User: How does a binder grip a site where an acidic side chain and other polar groups sit right beside a greasy patch? The target is the molybdopterin synthase sulfur carrier subunit from Bacteroidota, and the binder is a nanobody.

Target: MIQLLFFGITQDIVKQHKIDLKIEKSILVSELKSMLFKQYPALKKFSTFAVAVNEKYATEDTLINDNDVVAIIPPVSGG

Starting nanobody: DVQLVESGGGLVQPGGSLRLSCAASGFILILANMGWFRQAPGKEREFIGAIGGLEGETFYAISEKGRFTISRDNSKNTLYLQMNSLRPEDTAVYYCAKTRPGSGRYESDYVYWGQGTLVTVSS

Co-folded model of the target and the binder:
Amino acid sequence: MIQLLFFGITQDIVKQHKIDLKIEKSILVSELKSMLFKQYPALKKFSTFAVAVNEKYATEDTLINDNDVVAIIPPVSGG
Amino acid sequence: DVQLVESGGGLVQPGGSLRLSCAASGFILILANMGWFRQAPGKEREFIGAIGGLEGETFYAISEKGRFTISRDNSKNTLYLQMNSLRPEDTAVYYCAKTRPGSGRYESDYVYWGQGTLVTVSS
């Protein structure tokens, strides 16, 4: 089980701040993004968002493991 | 990896003001739930308030309403506590703290702590 946290416009699109997602094996950030775009097509229009795993910025190739906390962060407009 | 270092404590006169800093490292500050606590001699540690979320939503314990302000500077990865109208009963060691990723921001959620900075309010 991993936690997905959504902020700003991404929170508005998914209508939730937190979603729990069951995973059977570790997945890449890119794979998570593909799953999210299928479920929430509007997120694809704002694909400039960043991803952080356990409060550290991640890349497309970062591995997400069980019990990880993944943040979906829109472009910052201010501090 | 997570480090929290408080500073800015010292001796201040009643009615005075003081700003405490908490330098954070090992994580992205704006993604974390952060809080301030204090512990006066012979008393239990007291929750002052918290800040979290991308927009910096704050929550304060009722007893400190209006005198203390929590803020942060994302470019410096630093948390602040502005204290105004200080009283002798505000004398305490002040701590900043962080919850685990994805946790809440109430007193029982804090697991990473700074060393503390002493504030003494005396004439």

Model: It has to cover the nonpolar surface while finding partners for any polar groups it buries. Here the target's strands carry Phe7, Val69 and Ile73, and a loop runs from Asn54 through Glu55 and Lys56 to Tyr57. Numbering is sequential along each chain, with no antibody scheme. All structures and effects here are computed, not measured, each effect coming from a comparison of predicted interfaces.

In the nanobody's CDR1, Ile28 lies along that loop and makes a backbone-to-backbone hydrogen bond with target Glu55, while Leu31 rests against target Phe7, Glu55 and Ile73. Leu54 in CDR2 meets target Phe7. In CDR3, Lys98 forms a salt bridge with target Glu55, and Pro101 sits against target Asn54, Glu55 and Val69. This design is the first baseline, and all changes are to the nanobody.

User: Rate P101L with G102F as positive, negative or null for predicted affinity.

Model: Negative, the prediction says. Pro101 fits against the target's loop and Val69, and Gly102 grazes target Gln3, Leu5 and Val69, but the mutant has no reliable placement. Two larger residues may crowd this spot or reshape CDR3.

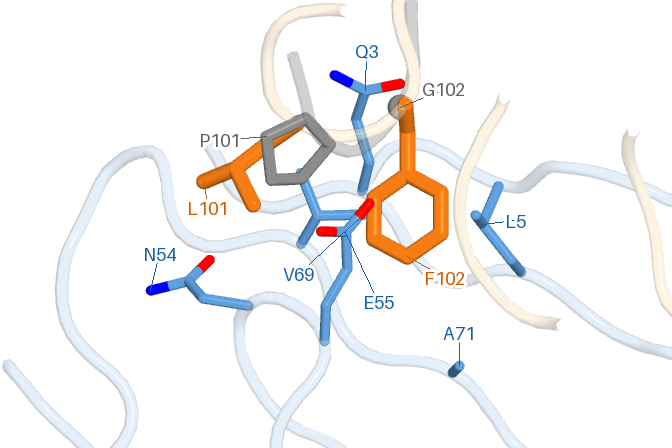
P101L and G102F near target Leu5, Asn54, Glu55 and Val69, with old side chains gray, new ones orange and target residues blue. Each close-up shows one of several predicted models, with close polar atoms joined by dashes; a bond that most other predictions lack is treated as absent in the text.

User: With P101R and G102S, is binding tightened or loosened?

Model: Loosened, by the look of the model. Polar replacements at the same two positions also leave the docking uncertain. That suggests the shape of the rigid proline and flexible glycine matters more than polarity, though their roles can't be separated.

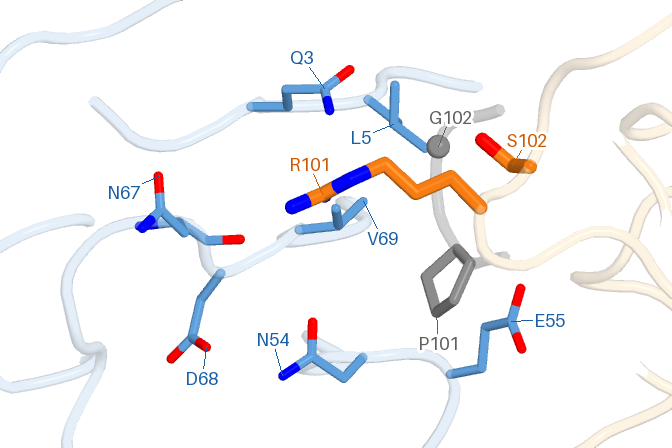
P101R and G102S, overlaid on the baseline pose beside target Asn54, Glu55 and Val69.

User: Is predicted binding worse or better with F27R, I28N and K98H?

Model: Far worse, as modelled. Phe27 only brushes target Glu55, but Ile28 covers the target's loop and Lys98 supplies the salt bridge. No dependable pose remains. Asparagine is less greasy than isoleucine, and histidine is shorter than lysine and mostly neutral, so either could be responsible.

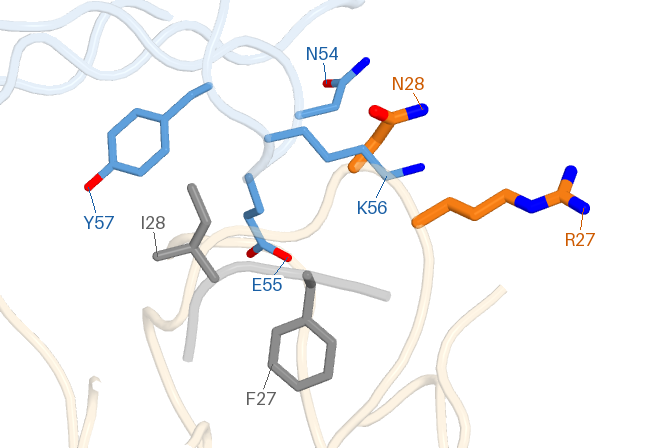
I28N and F27R, overlaid on the baseline pose along target Glu55, Lys56 and Tyr57.

User: Does L31V with K98L tend to improve or spoil binding?

Model: It is predicted to spoil it badly, and the new contacts are unresolved. Leucine cannot replace the charge that Lys98 offers target Glu55, and valine may fall short of target Phe7 and Ile73, which Leu31 reaches.

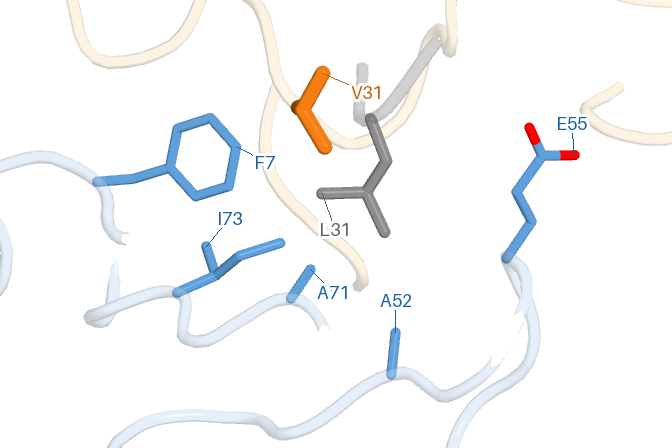
L31V beside target Phe7, Glu55 and Ile73.

User: Would the mutant with D109E and Y110F bind less well than the baseline?

Model: No, it is predicted to bind better. One change lengthens an acidic side chain and the other removes a hydroxyl, but neither CDR3 position touches the target steadily before or after. The contacts don't explain the gain. Both changes enter the baseline.

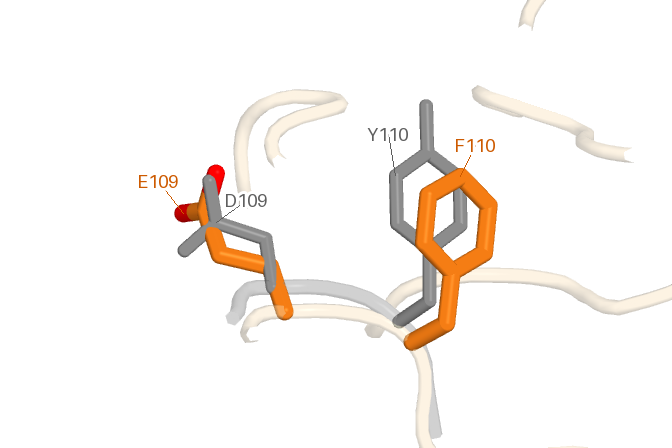
D109E and Y110F, with no target residue near enough to draw.

User: Is weaker binding predicted with I28D, L31G and L54I?

Model: Yes, much weaker binding is predicted. In the baseline, Ile28 lies on the target's loop, Leu31 on target Glu55 and Ile73, and Leu54 on target Phe7. The mutant finds no convincing fit. Aspartate may repel target Glu55 and glycine removes a packing side chain, but the three effects are entangled.

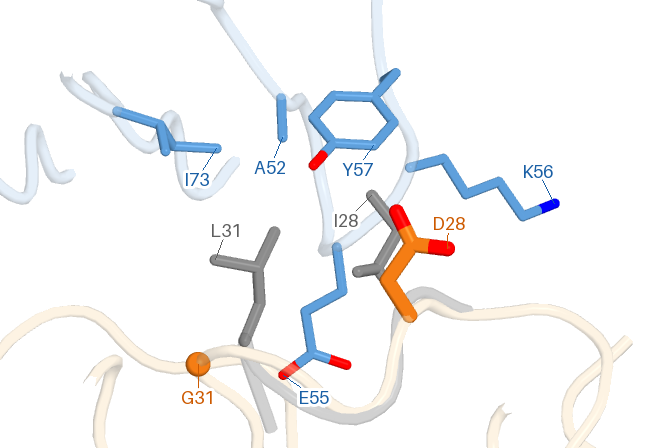
I28D and L31G, overlaid on the baseline pose near target Glu55, Tyr57 and Ile73.

User: Rate A32G with P101R as positive, negative or null.

Model: Strongly negative, going by the prediction. Ala32 just reaches target Glu55, which Pro101 also contacts, and the mutant cannot be placed with confidence. Adding a glycine and removing a proline could loosen both CDR1 and CDR3.

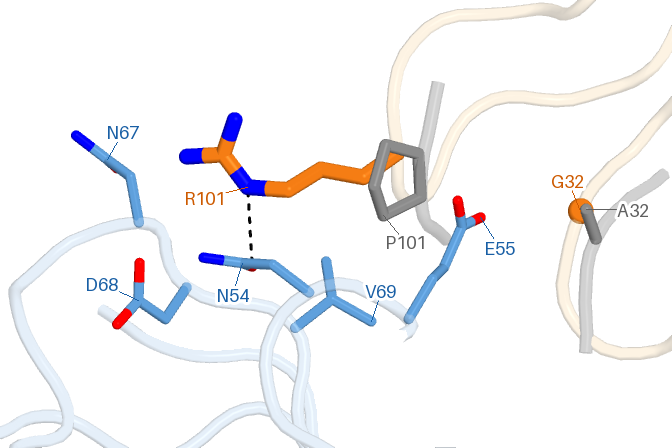
P101R and A32G near target Asn54, Glu55 and Val69.

User: With A32S and K98E, is binding tightened or loosened?

Model: Greatly loosened in the model, with no settled pose. Serine adds only a hydroxyl where Ala32 skims target Glu55, whereas K98E turns that glutamate's salt-bridge partner into another acid. Repulsion seems the likelier cause, although it is not isolated.

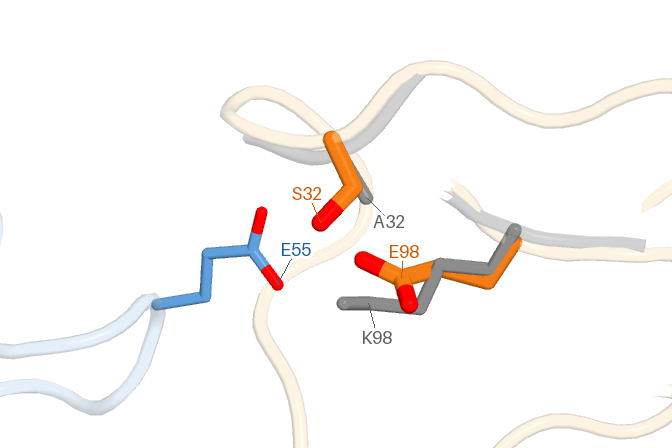
K98E and A32S, overlaid on the baseline pose beside target Glu55.

User: Is modelled binding worse or better with F27E, K98A and P101Y?

Model: Much worse, by prediction. All three original residues touch target Glu55, Phe27 only lightly, and the mutant's placement is uncertain. It deletes the salt-bridging amine, adds an acid nearby and puts a large ring where proline fits, any of which could hurt.

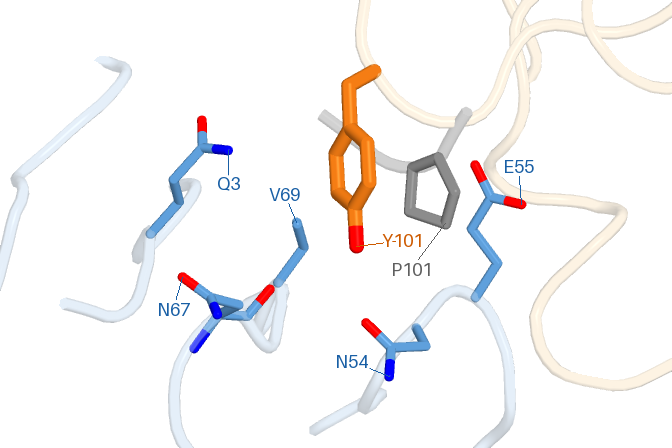
P101Y, overlaid on the baseline pose near target Asn54, Glu55 and Val69.

User: Does L31T with G102S tend to improve or spoil binding?

Model: It is expected to spoil it severely. The baseline has Leu31 against target Glu55 and Ile73 and Gly102 skimming the target's strands, while the mutant has no trustworthy contacts to compare. Threonine may be too short and polar, and serine may restrict the CDR3 backbone.

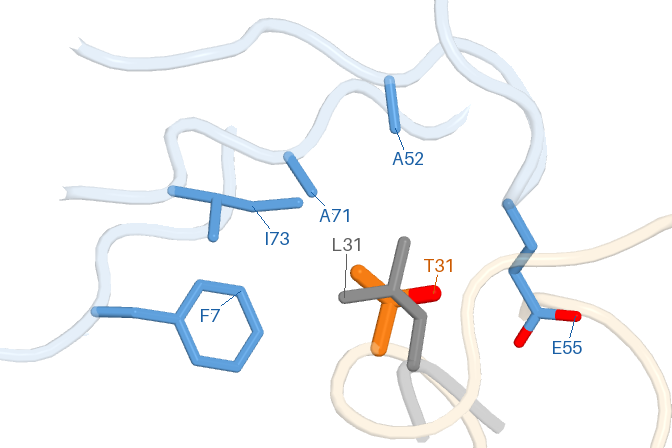
L31T beside target Phe7, Glu55 and Ile73.

User: Would the mutant with I28E, L31Y and R100Y bind less well than the baseline?

Model: Yes, far less well in the prediction, which yields no clear docking. Ile28 and Leu31 both lie against target Glu55, and Arg100 grazes it. Gaining an acid and losing a base probably suits that glutamate poorly, and tyrosine may be too bulky at position 31.

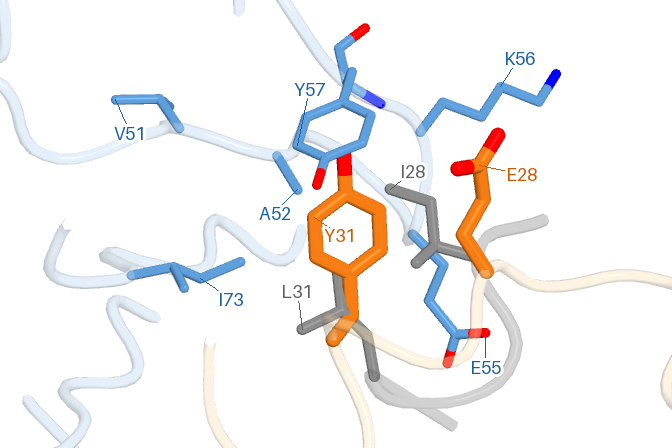
L31Y and I28E near target Glu55, Lys56, Tyr57 and Ile73.

User: Is weaker binding expected from G26Q with I28V?

Model: No, better binding is expected. Gln26 brushes target Lys56 just as glycine does. Val28 gives up packing against that lysine but keeps the backbone hydrogen bond and its contacts with target Glu55 and Tyr57. Elsewhere, Leu31 now reaches target Tyr57, and the Gly102 backbone gains a hydrogen bond to target Lys18. The smaller, still branched valine may let the nanobody settle differently, though neither change can take sole credit. Both join the baseline.

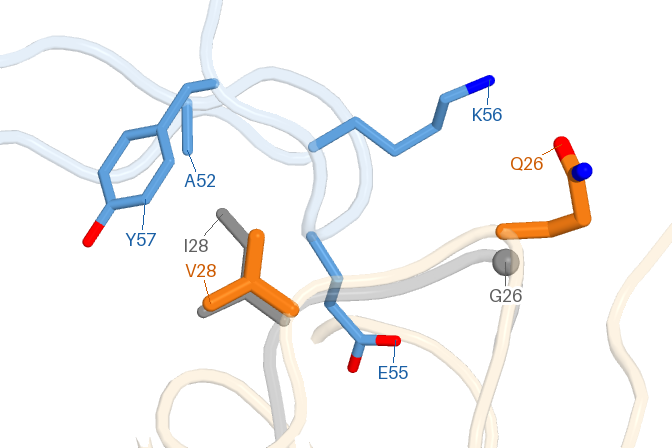
I28V and G26Q beside target Glu55, Lys56 and Tyr57.

User: Rate L31H with P101N as positive, negative or null.

Model: Very negative, as modelled. Leu31 spans target Glu55, Tyr57 and Ile73, Pro101 covers target Asn54, Glu55 and Val69, and no reliable arrangement survives their replacement. Polar side chains are costly to bury without partners, which may be the trouble.

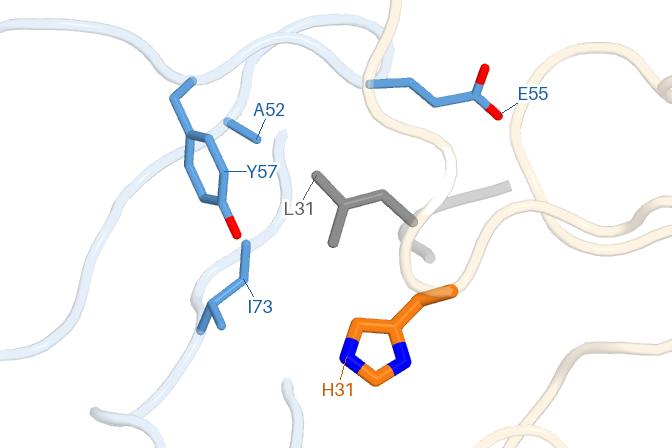
L31H, overlaid on the baseline pose near target Glu55, Tyr57 and Ile73.

User: With L31M, A32R and P101H, is binding tightened or loosened?

Model: Sharply loosened, by the look of the prediction. The three original residues gather around target Glu55, Ala32 only marginally, and the mutant's contacts are undetermined. Arginine might seem a good partner for an acid, but it may lack room here, and losing the leucine or proline could mask any benefit.

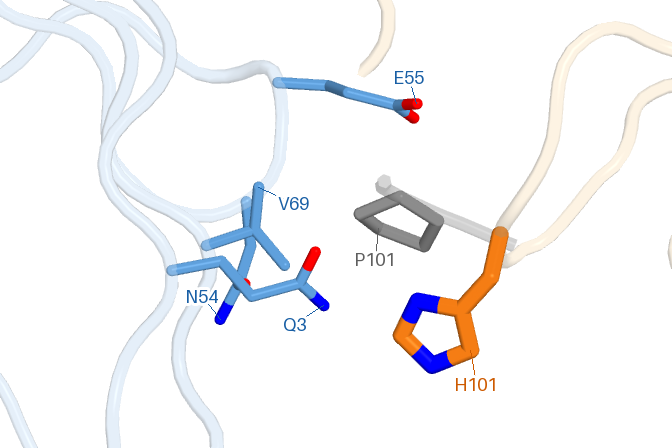
P101H, overlaid on the baseline pose near target Asn54, Glu55 and Val69.

User: Is predicted binding worse or better with Q26G and G102F?

Model: Far worse in the model, with no credible pose. Gln26 makes only a glancing contact with target Lys56, and earlier baselines dock with glycine there. Suspicion therefore falls on Phe102, whose ring could displace the backbone that bonds to target Lys18.

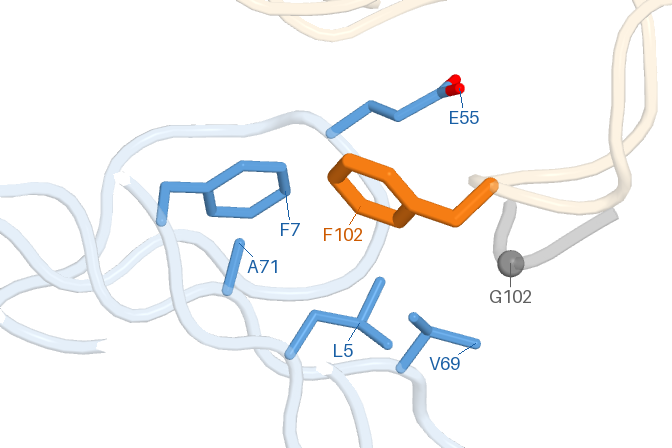
G102F near target Leu5, Phe7 and Val69.

User: Does Q26N with L54D tend to improve or spoil binding?

Model: It is predicted to spoil it considerably. Asn26 still grazes target Lys56 and Asp54 still lies against target Phe7, but Leu31 loses target Tyr57 and Gly102 loses its hydrogen bond to target Lys18. A carboxylate is probably a poor substitute for leucine against an aromatic ring, so a contact can persist without being favorable.

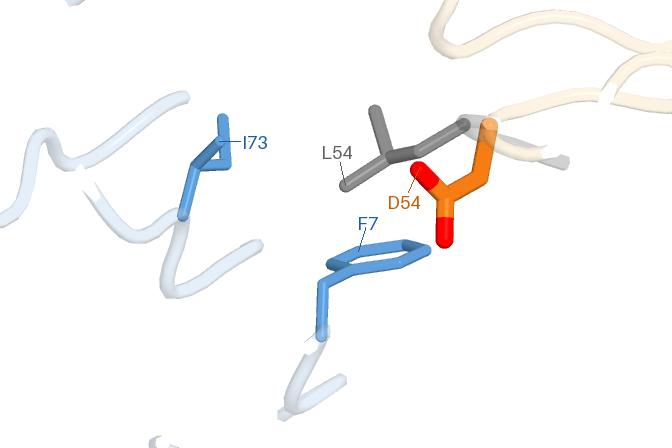
L54D beside target Phe7 and Ile73.

User: Would the mutant with F27R and T99Y bind less well than the baseline?

Model: Yes, much less well, as computed. Phe27 brushes target Glu55 and Lys56, Thr99 brushes that same glutamate, and the mutant has no secure placement. Such light contacts don't account for the loss; these residues may instead support the nanobody's own loops.

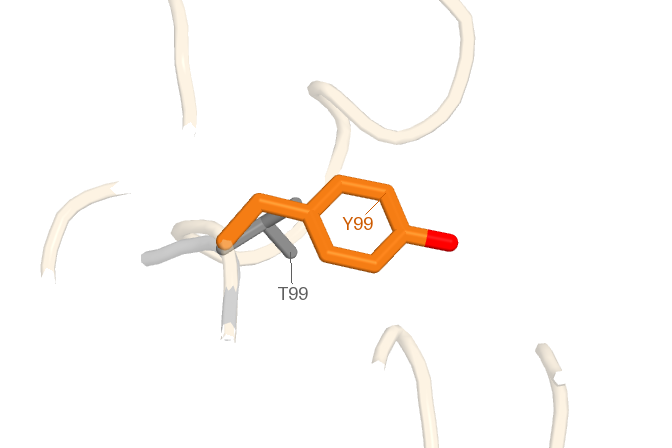
T99Y, overlaid on the baseline pose, with no target residue near enough to draw.

User: Would weaker binding be expected from G53A, L54I and E57D?

Model: No, better binding is predicted. In CDR2, Ala53 lightly touches target Phe7, where glycine has no steady contact, and Ile54 adds target Ile73 to leucine's contact with Phe7. The nanobody's position 57 has no steady contact either way, while Leu31 gains target Lys56. Fuller coverage of the greasy patch plausibly explains the gain, and all three changes are kept. L54I also appears in the poor mutant with I28D and L31G, which suggests those companions cause that loss.

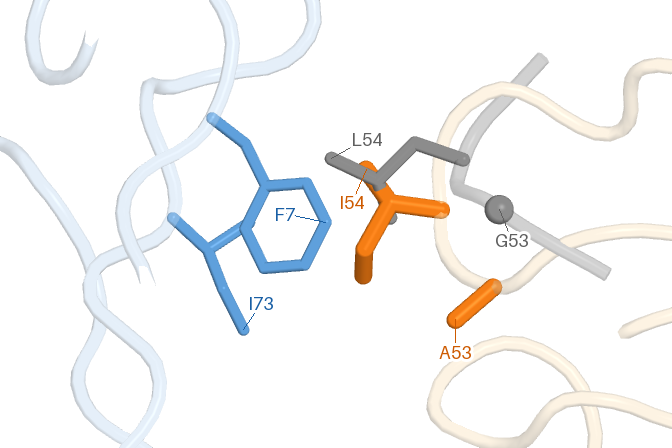
L54I and G53A beside target Phe7 and Ile73.

User: Which design comes out best overall?

Model: The one carrying G26Q, I28V, G53A, L54I, E57D, D109E and Y110F. It is predicted to bind far better than the starting nanobody, with moderate confidence in its interface.

Its sequence: DVQLVESGGGLVQPGGSLRLSCAASQFVLILANMGWFRQAPGKEREFIGAIGAIEGDTFYAISEKGRFTISRDNSKNTLYLQMNSLRPEDTAVYYCAKTRPGSGRYESEFVYWGQGTLVTVSS

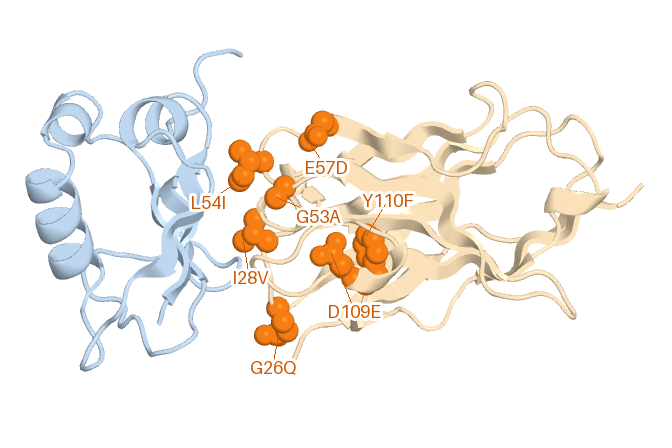
The whole final complex, with the target pale blue, the nanobody pale orange and the side chains that differ from the start as orange spheres.

User: What does this target want from a binder?

Model: The predictions favor a binder built around target Glu55. Lys98 offers it a positive charge, the backbone of Val28 hydrogen-bonds to its backbone, and Leu31, Ala32 and Pro101 enclose it. Around that center they favor modest nonpolar side chains: valine at 28 and leucine at 31 against target Tyr57, proline at 101 against target Val69, and isoleucine at 54 over target Phe7 and Ile73. Glycine suits position 102, where the backbone meets target Lys18.

They disfavor removing or reversing the charge at nanobody position 98, placing acids at 28 or 54, replacing Leu31 or Pro101, and adding a side chain at 102. Phe27 also seems worth keeping despite its slight contact. Since every mutant combines changes, each of these preferences is an inference from the overall pattern.